# Substitutions in an antibody against a Hyphomicrobium DUF6894 protein

The target is a DUF6894 domain-containing protein from Hyphomicrobium: MRYYFHLESGTNIHIDPRGVDFERRTDVINHASAMARDLGDDERWVGWSLRVIDEGNAEVFCVPIRASVLSTK

The starting antibody Fv is: VH: QVQLQQSGPRLVRPSQTLSLTCAISGDSIRNRGMTWSWIRQSPSRGLEWLGRTIPGSKFVNDYAVSVKSRITVNPDTSRNQFTLQLNSVTPEDTALYYCAREYRYLPEDDIWGQGTLVTVSS VL: QSALTQPASVSGSPGQSITISCTGTSSDVGRSNFVSWYQQHPDKAPKVLLYEFSGRSSGVSSRFSGSKSGNTASLTISGLQAEDQADYHCSSIAGGGTYVFGGGTKLTVL

Predicted starting complex, target first:
């Protein structure tokens, strides 16, 4: 099933136009959590949320993007 | 600064496998904000997106339908690089091959390798 | 065959405006606003000029503008300059997240 990883802050949205296919929902949630941590290295997205939508337009997961601690990546 | 450095043979015989490597410096192949792609360019087909590998606990691959039966994109996290393998090549696979880092949300942040001209001929 | 149709060539004189079209289908260009334009000088990789059909990349002159209507996107270059002589490519996103390109347009500045 295809999942879309959108960025949101209030009414502001950056759409993921391509999405990613996953077979297992738990893999989607783990991917989104790790992705949000990596995006925290980009100050443009700190304070935004990563919202995961399936191809049926149902929300699967949402996680805040927090600043990374001193580039530990 | 992020750089992509390509390497691999420039001449391949028909029916063999085309194999190219893209080494990443200044970023990690595991950065989930990015995807890692191969694109080629030929006079007859123009630019053609071939496929990508997407970072995750397991890497996920997307391939263009036109090459899906012949293509593999392999991440190598220990060497911070990814490879293109294109099996059973013909002269129509002669092209300038690029690797790229695609930023999922802001295409202006995409980074392209220097390009490798691969000729497929006997 | 490219998935998106562009004219093979366009020409103009310094100071003129030119427009390059990029025509797809309801499954790609008509599907969403995710159309990008690339400039490619000889022996160089393509560089993104516009994204989301009209958004300019950082450092790109406002002489470059984009529009989209139905299944057709357009790149307009006003105040044409010699350094604008290059190949121009459009791209879109089709179903299943597939990235598709036009055949490219050679712009000659006379």
């Amino acid at each position: 099933m295809r999942y879309y990883f959108h960025l949101e802050s209030g009414t502001n949205i950056h759409i993921d136009p391509r999405g990613v296919d996953f077979e297992r929902r738990t893999d989607v949630i783990n991917h989104a959590s790790a992705m949000a941590r990596d995006l925290g290295d980009d100050e443009r997205w700190v304070g935004w949320s990563l919202r995961v939508i399936d191809e049926g337009n149902a929300e699967v997961f949402c996680v805040p993007i927090r600043a990374s601690v001193l580039s530990t990546k | 600064q992020v750089q992509l450095q390509q390497s691999g043979p420039r001449l391949v015989r028909p029916s063999q496998t085309l194999s190219l490597t893209c080494a990443i410096s200044g970023d990690s192949i595991r950065n989930r904000g990015m995807t890692w792609s191969w694109i080629r360019q030929s006079p007859s087909r123009g630019l053609e997106w071939l496929g990508r590998t997407i970072p995750g606990s397991k890497f996920v691959n997307d391939y263009a339908v036109s090459v899906k039966s012949r293509i593999t994109v392999n991440p190598d996290t220990s060497r911070n690089q990814f490879t293109l393998q294109l099996n059973s090549v013909t002269p129509e696979d002669t092209a300038l091959y690029y690797c790229a880092r695609e930023y999922r949300y802001l295409p202006e942040d995409d980074i392209w390798g220097q390009g490798t001209l691969v000729t497929v001929s006997s | 065959q490219s998935a998106l149709t562009q004219p093979a060539s366009v020409s103009g004189s310094p100071g003129q405006s030119i427009t390059i079209s990029c025509t797809g289908t309801s499954s790609d260009v008509g599907r969403s606003n995710f159309v990008s334009w690339y400039q490619q000088h000889p022996d160089k990789a393509p560089k993104v000029l516009l994204y989301e059909f009209s958004g300019r990349s950082s450092g790109v002159s406002s002489r470059f503008s984009g529009s989209k209507s139905g299944n057709t996107a357009s790149l307009t270059i006003s105040g044409l300059q010699a350094e604008d002589q290059a190949d121009y490519h459009c791209s879109s996103i089709a179903g299943g997240g597939t990235y598709v390109f036009g055949g490219g347009t050679k712009l000659t500045v006379l």

The target's site spans strands (Arg2, Phe5, Leu7, His14, Phe22), a loop from Ile15 to Gly19, and helices (Ala34, Met35, Asp38, Arg44, Trp45). Numbering is sequential along each chain. All structures and outcomes here come from computation, not measurement. Each variant is compared with the incumbent, the best design so far.

## Heavy-chain Tyr105Lys

What does Tyr105Lys do in CDR-H3? It is predicted to diminish binding greatly. The tyrosine hydrogen-bonds to the backbone of target Phe5 and nestles among Phe5, Leu7, His14, Ile15, Asp16 and Met35. With lysine, the antibody cannot be placed reliably. A flexible, charged side chain probably suits this largely nonpolar pocket poorly.

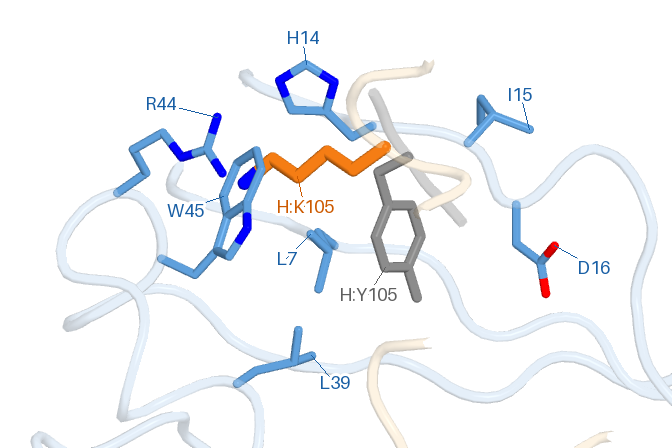
Heavy-chain Tyr105Lys laid onto the earlier pose, with the old side chain gray, the new one orange, and target residues including Leu7, His14 and Asp16 blue. The close-ups each come from a single predicted structure, whose polar contacts are dashed; the text counts only contacts that most of the models share.

## Heavy-chain Glu102Tyr

How does Glu102Tyr, also in CDR-H3, fare? Predicted binding is reduced. Glutamate forms a salt bridge with target Arg18, whereas tyrosine finds no lasting partner. Heavy-chain Asp62 picks up a bridge to Arg18, but heavy-chain Tyr105 loses target Ile15. Either the missing charge or the added bulk could be responsible.

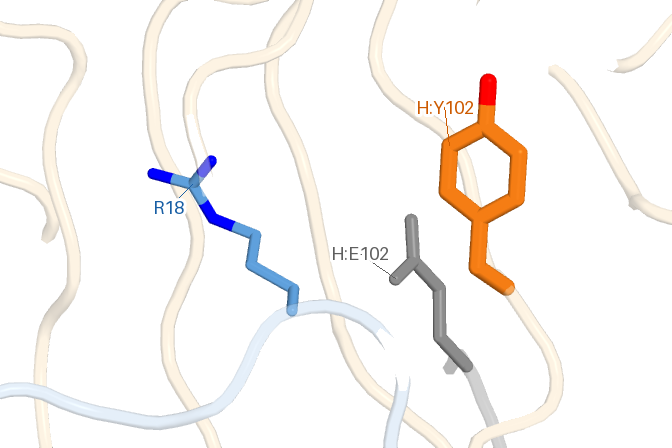
Heavy-chain Glu102Tyr with target Arg18.

## Heavy-chain Arg104Thr and Leu106Phe

What happens when CDR-H3 takes both Arg104Thr and Leu106Phe? The variant is predicted to bind more tightly and becomes the incumbent. Arginine lies against target Met35, while threonine meets Asp16 instead. Leucine only grazes target His14, Arg44 and Trp45, but phenylalanine rests against them. The ring plausibly fills this aromatic patch better, although neither substitution can be credited alone.

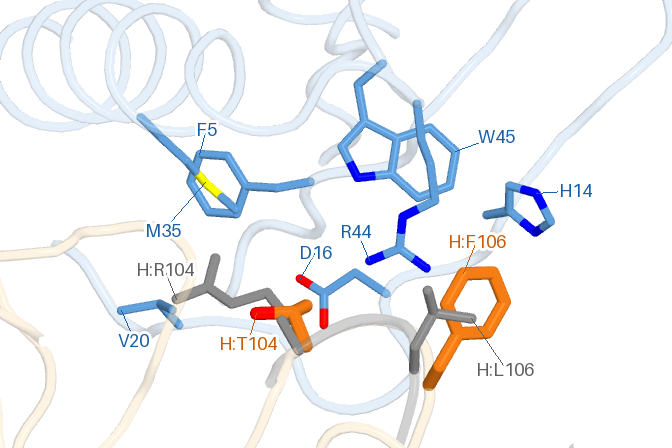
Heavy-chain Arg104Thr and Leu106Phe with target His14, Asp16, Met35, Arg44 and Trp45.

## Heavy-chain Arg30Asn and Tyr105Lys

What if Arg30Asn in CDR-H1 accompanies Tyr105Lys? The pair is expected to reduce affinity sharply. The arginine only brushes target Asp38, while the tyrosine fills the pocket at Phe5 and Leu7. No dependable model of the new complex emerges. Tyr105Lys alone behaves similarly, so it is the likely cause, and the effect of Arg30Asn remains unknown.

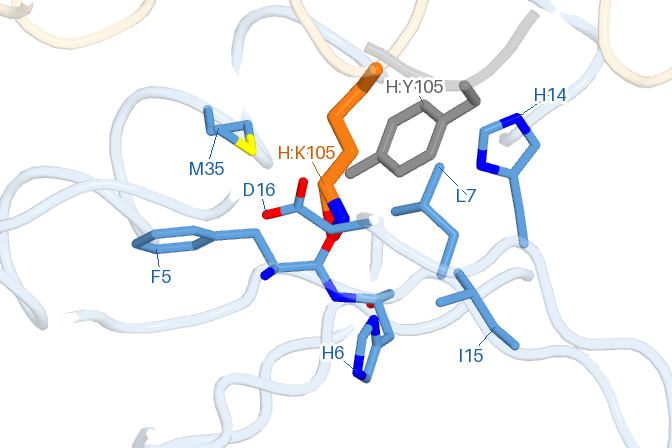
Heavy-chain Tyr105Lys with target Phe5, Leu7, His14 and Met35.

## Heavy-chain Tyr103Phe

What follows from removing a CDR-H3 hydroxyl with Tyr103Phe? Predicted binding is improved, and the substitution joins the incumbent. Tyrosine hydrogen-bonds to target Trp45, whereas phenylalanine presses against that residue. Nonpolar contact with the tryptophan seems to be worth more here than the polar bond.

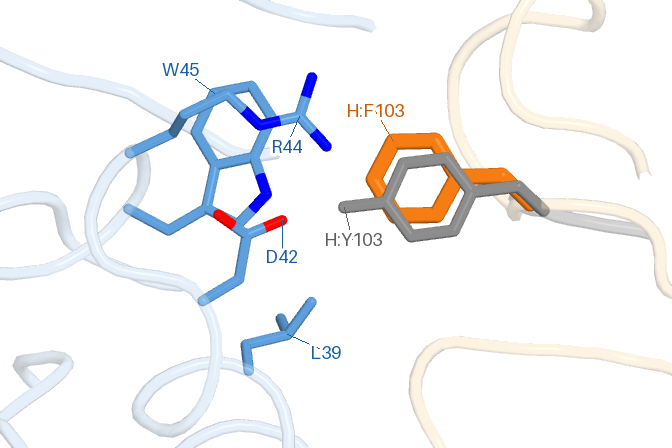
Heavy-chain Tyr103Phe with target Leu39, Asp42, Arg44 and Trp45.

## Heavy-chain Tyr105Arg and light-chain Gly96Trp

How does heavy-chain Tyr105Arg combine with Gly96Trp in CDR-L3? This variant is predicted to bind far more weakly. In the incumbent, the tyrosine occupies its pocket and the glycine backbone hydrogen-bonds to target Arg2. The variant's placement is too uncertain to read. A positive charge in the pocket is again suspect, but the bulky tryptophan may contribute.

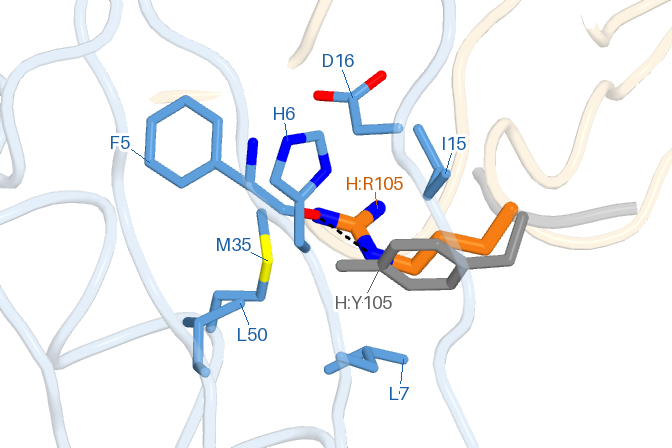
Heavy-chain Tyr105Arg with target Phe5, Leu7, Asp16 and Met35.

## Light-chain Phe34Leu

What is the effect of Phe34Leu in CDR-L1? It is predicted to be harmful. Phenylalanine covers Ile15 and Pro17 in the target's loop, while leucine reaches only Pro17. Light-chain Gly96 also loses its bond to target Arg2, though heavy-chain Phe103 gains target Leu39. The broader ring probably spans this loop better.

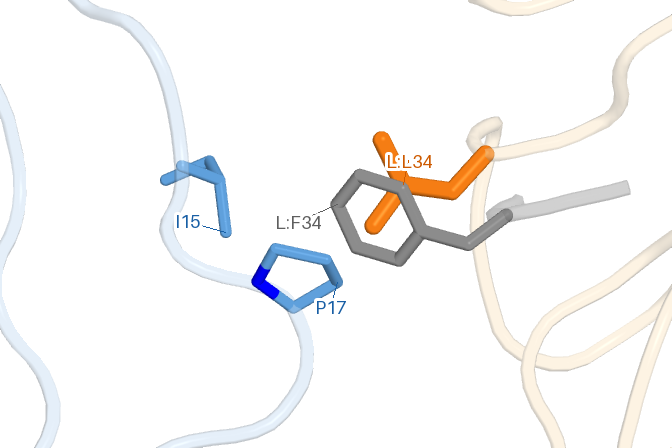
Light-chain Phe34Leu with target Ile15 and Pro17.

## Heavy-chain Asp109Thr

Where does Asp109Thr in CDR-H3 leave the design? Predicted binding is greatly reduced. Aspartate forms a salt bridge with target Arg44, and neutral threonine holds no stable contact. The antibody shifts, and heavy-chain Arg32 loses target Ala34, Met35 and its backbone bond to Asp38. New contacts, from heavy-chain Val60 to target Phe22 and heavy-chain Lys68 to target Asp21, do not compensate. The original charge pair may help seat the antibody against the helices.

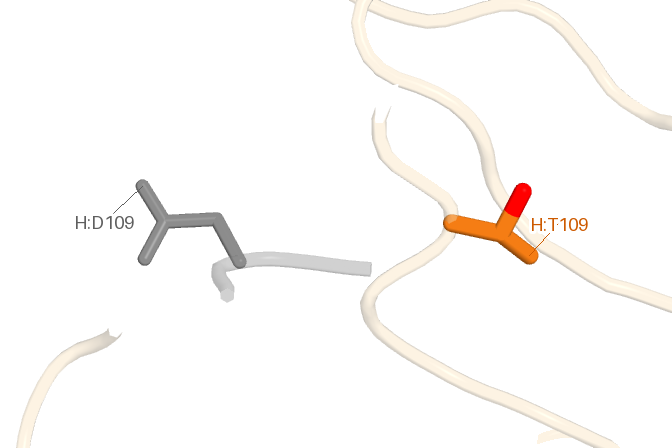
Heavy-chain Asp109Thr, with the old binder laid onto the new pose.

## Heavy-chain Arg32Ile

How does Arg32Ile in CDR-H1 compare? Predicted binding is essentially unchanged, so the incumbent stays. Both residues lie against target His31, Ala34 and Met35 and hydrogen-bond to Asp38 through their own backbone. Isoleucine also leans on Asp38. Arginine's charge therefore appears dispensable on this helical surface.

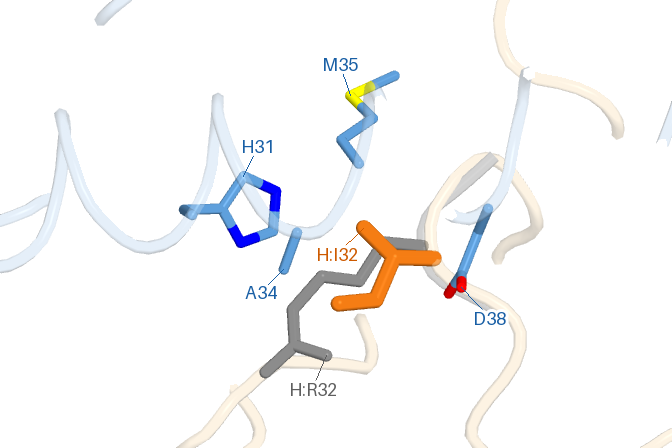
Heavy-chain Arg32Ile with target His31, Ala34, Met35 and Asp38.

## Heavy-chain Phe106Trp

What comes of enlarging a CDR-H3 ring with Phe106Trp? The substitution is expected to reduce affinity. Phenylalanine touches target His14 and Trp45, but tryptophan keeps only His14. Heavy-chain Tyr105 loses target Ile15, while heavy-chain Phe103 gains target Leu39. The larger ring seems to fit less well and to disturb its neighbours.

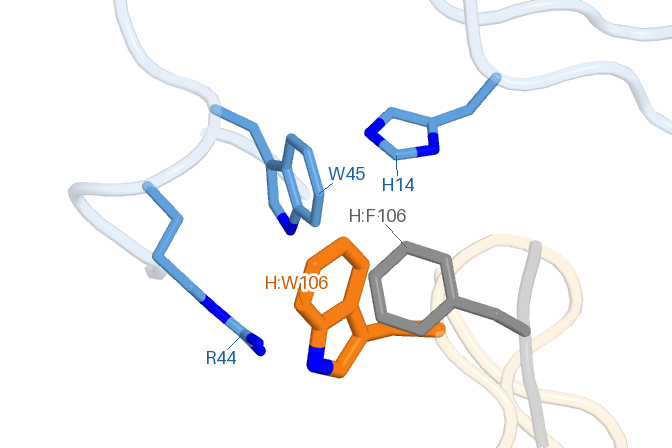
Heavy-chain Phe106Trp with target His14, Arg44 and Trp45.

## Heavy-chain Tyr105Phe

What does Tyr105Phe do to the design? It is predicted to be harmless, but brings no clear gain and is not kept. The hydrogen bond to the target's Phe5 backbone disappears. The ring still contacts target Phe5, Leu7, Asp16 and Met35, and trades His14 and Ile15 for His6 and Leu39. Alongside the lysine and arginine variants, this suggests that the pocket needs an uncharged ring much more than a hydroxyl.

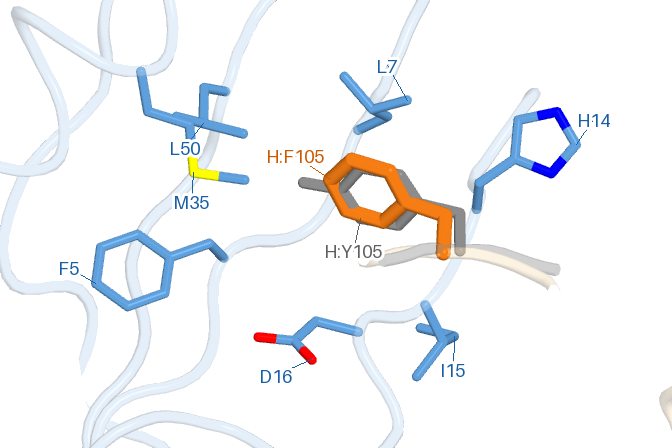
Heavy-chain Tyr105Phe with target Phe5, Leu7, Asp16 and Met35.

## Heavy-chain Asp109Ser

How does CDR-H3 respond to Asp109Ser? The variant is predicted to bind much more weakly. Serine, like threonine, gives up the salt bridge to target Arg44 without a steady replacement. Heavy-chain Arg32 again loses its helix packing and backbone bond, although it gains a salt bridge to target Asp38. New contacts with target Phe22 and His14 do not make up the difference. Since serine is unbranched, lost charge explains both variants better than threonine's shape does.

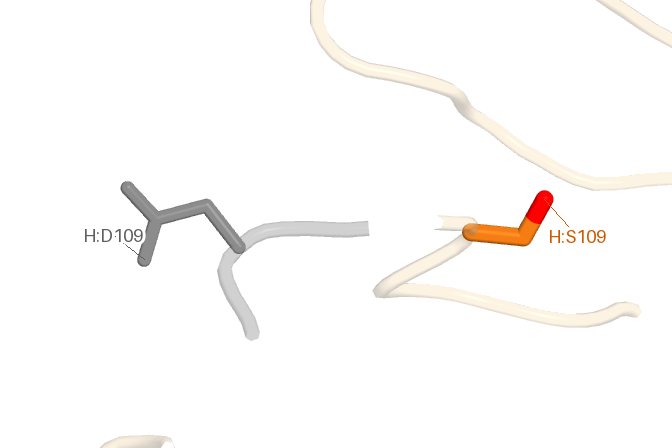
Heavy-chain Asp109Ser, with the old binder laid onto the new pose.

## Heavy-chain Arg32Ala

What happens when Arg32Ala shortens this CDR-H1 side chain? The substitution is predicted to boost binding and is carried forward. Alanine gives up target His31 and Met35, sits against Ala34 and Asp38, and keeps the backbone bond to Asp38.

In CDR-H2, heavy-chain Ser57 now meets target Asn30, Lys58 forms a salt bridge with target Asp27, and Val60 reaches target Phe22. Heavy-chain Asp62 escapes the like charge of target Asp21, though heavy-chain Arg52 and Tyr105 lose packing against target Arg18 and Met35, respectively. Because isoleucine also removes the charge without a gain, alanine's small size probably lets the interface resettle.

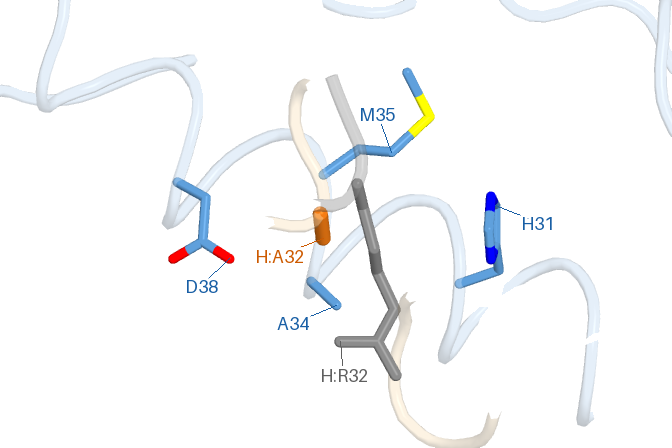
Heavy-chain Arg32Ala with target His31, Ala34, Met35 and Asp38.

## Heavy-chain Val60Phe

How does Val60Phe in CDR-H2 fare? It leaves predicted binding about the same, and valine stays. Both side chains contact target Phe22, and phenylalanine also reaches Asp27. The position seems to have spare room, but a nonpolar ring may gain little from an acidic neighbour.

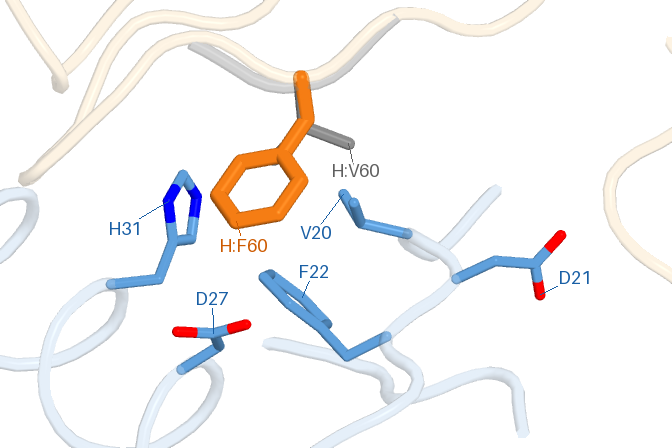
Heavy-chain Val60Phe with target Val20, Phe22 and Asp27.

## Light-chain Gly96Asn

What results from Gly96Asn in CDR-L3? Predicted binding is roughly unchanged, and the incumbent stands. Glycine's backbone bond to target Arg2 gives way to a glancing contact, and heavy-chain Glu102 loses its salt bridge to target Arg18. The contacts do not explain why these losses cost so little. They do caution against blaming the Glu102Tyr outcome on that bridge alone.

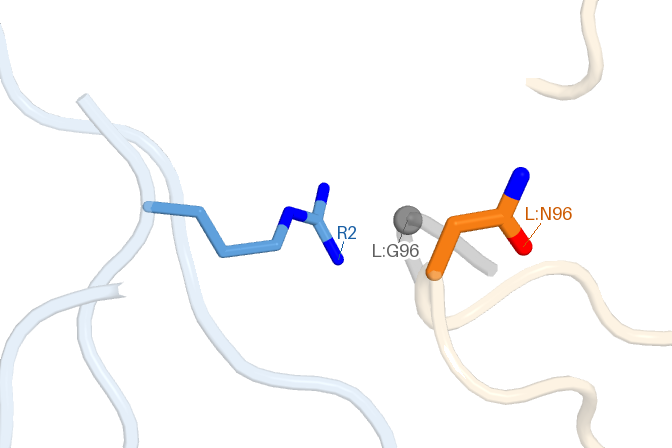
Light-chain Gly96Asn with target Arg2.

## What this target wants from a binder

The best design carries heavy-chain Arg32Ala, Tyr103Phe, Arg104Thr and Leu106Phe. It is predicted to bind far more tightly than the start, with a confidently modelled interface.

Its sequence is: VH: QVQLQQSGPRLVRPSQTLSLTCAISGDSIRNAGMTWSWIRQSPSRGLEWLGRTIPGSKFVNDYAVSVKSRITVNPDTSRNQFTLQLNSVTPEDTALYYCAREFTYFPEDDIWGQGTLVTVSS VL: QSALTQPASVSGSPGQSITISCTGTSSDVGRSNFVSWYQQHPDKAPKVLLYEFSGRSSGVSSRFSGSKSGNTASLTISGLQAEDQADYHCSSIAGGGTYVFGGGTKLTVL

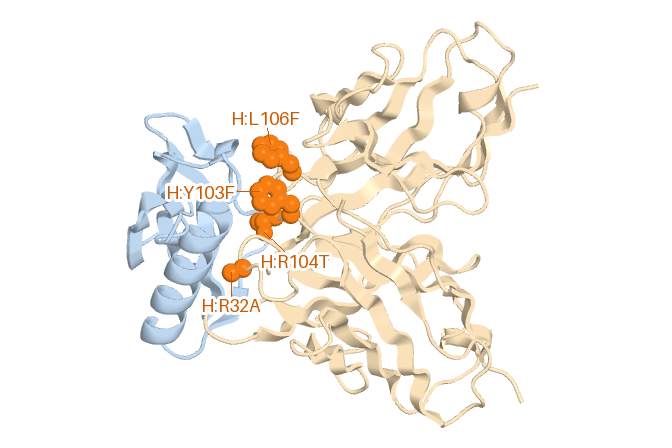
The whole final complex, with the target pale blue, the binder pale orange, and side chains that differ from the start as orange spheres.

The predictions favor an interface anchored by CDR-H3: tyrosine or phenylalanine at heavy-chain 105 for the pocket around target Phe5 and Leu7, and aspartate at heavy-chain 109 opposite target Arg44. Beside target Trp45, they favor phenylalanine at heavy-chain 103 and 106, the latter introduced together with threonine at 104. Along the target's loop, they prefer light-chain Phe34 over Ile15 and Pro17, and heavy-chain Glu102 near Arg18. At heavy-chain 32, they favor a small residue whose backbone still bonds to target Asp38.

The predictions argue most strongly against a positive charge at heavy-chain 105 or loss of the acid at 109. They also disfavor tryptophan at heavy-chain 106, tyrosine at heavy-chain 102 and leucine at light-chain 34. Phenylalanine at heavy-chain 60 and asparagine at light-chain 96 are each tolerated, with no predicted gain.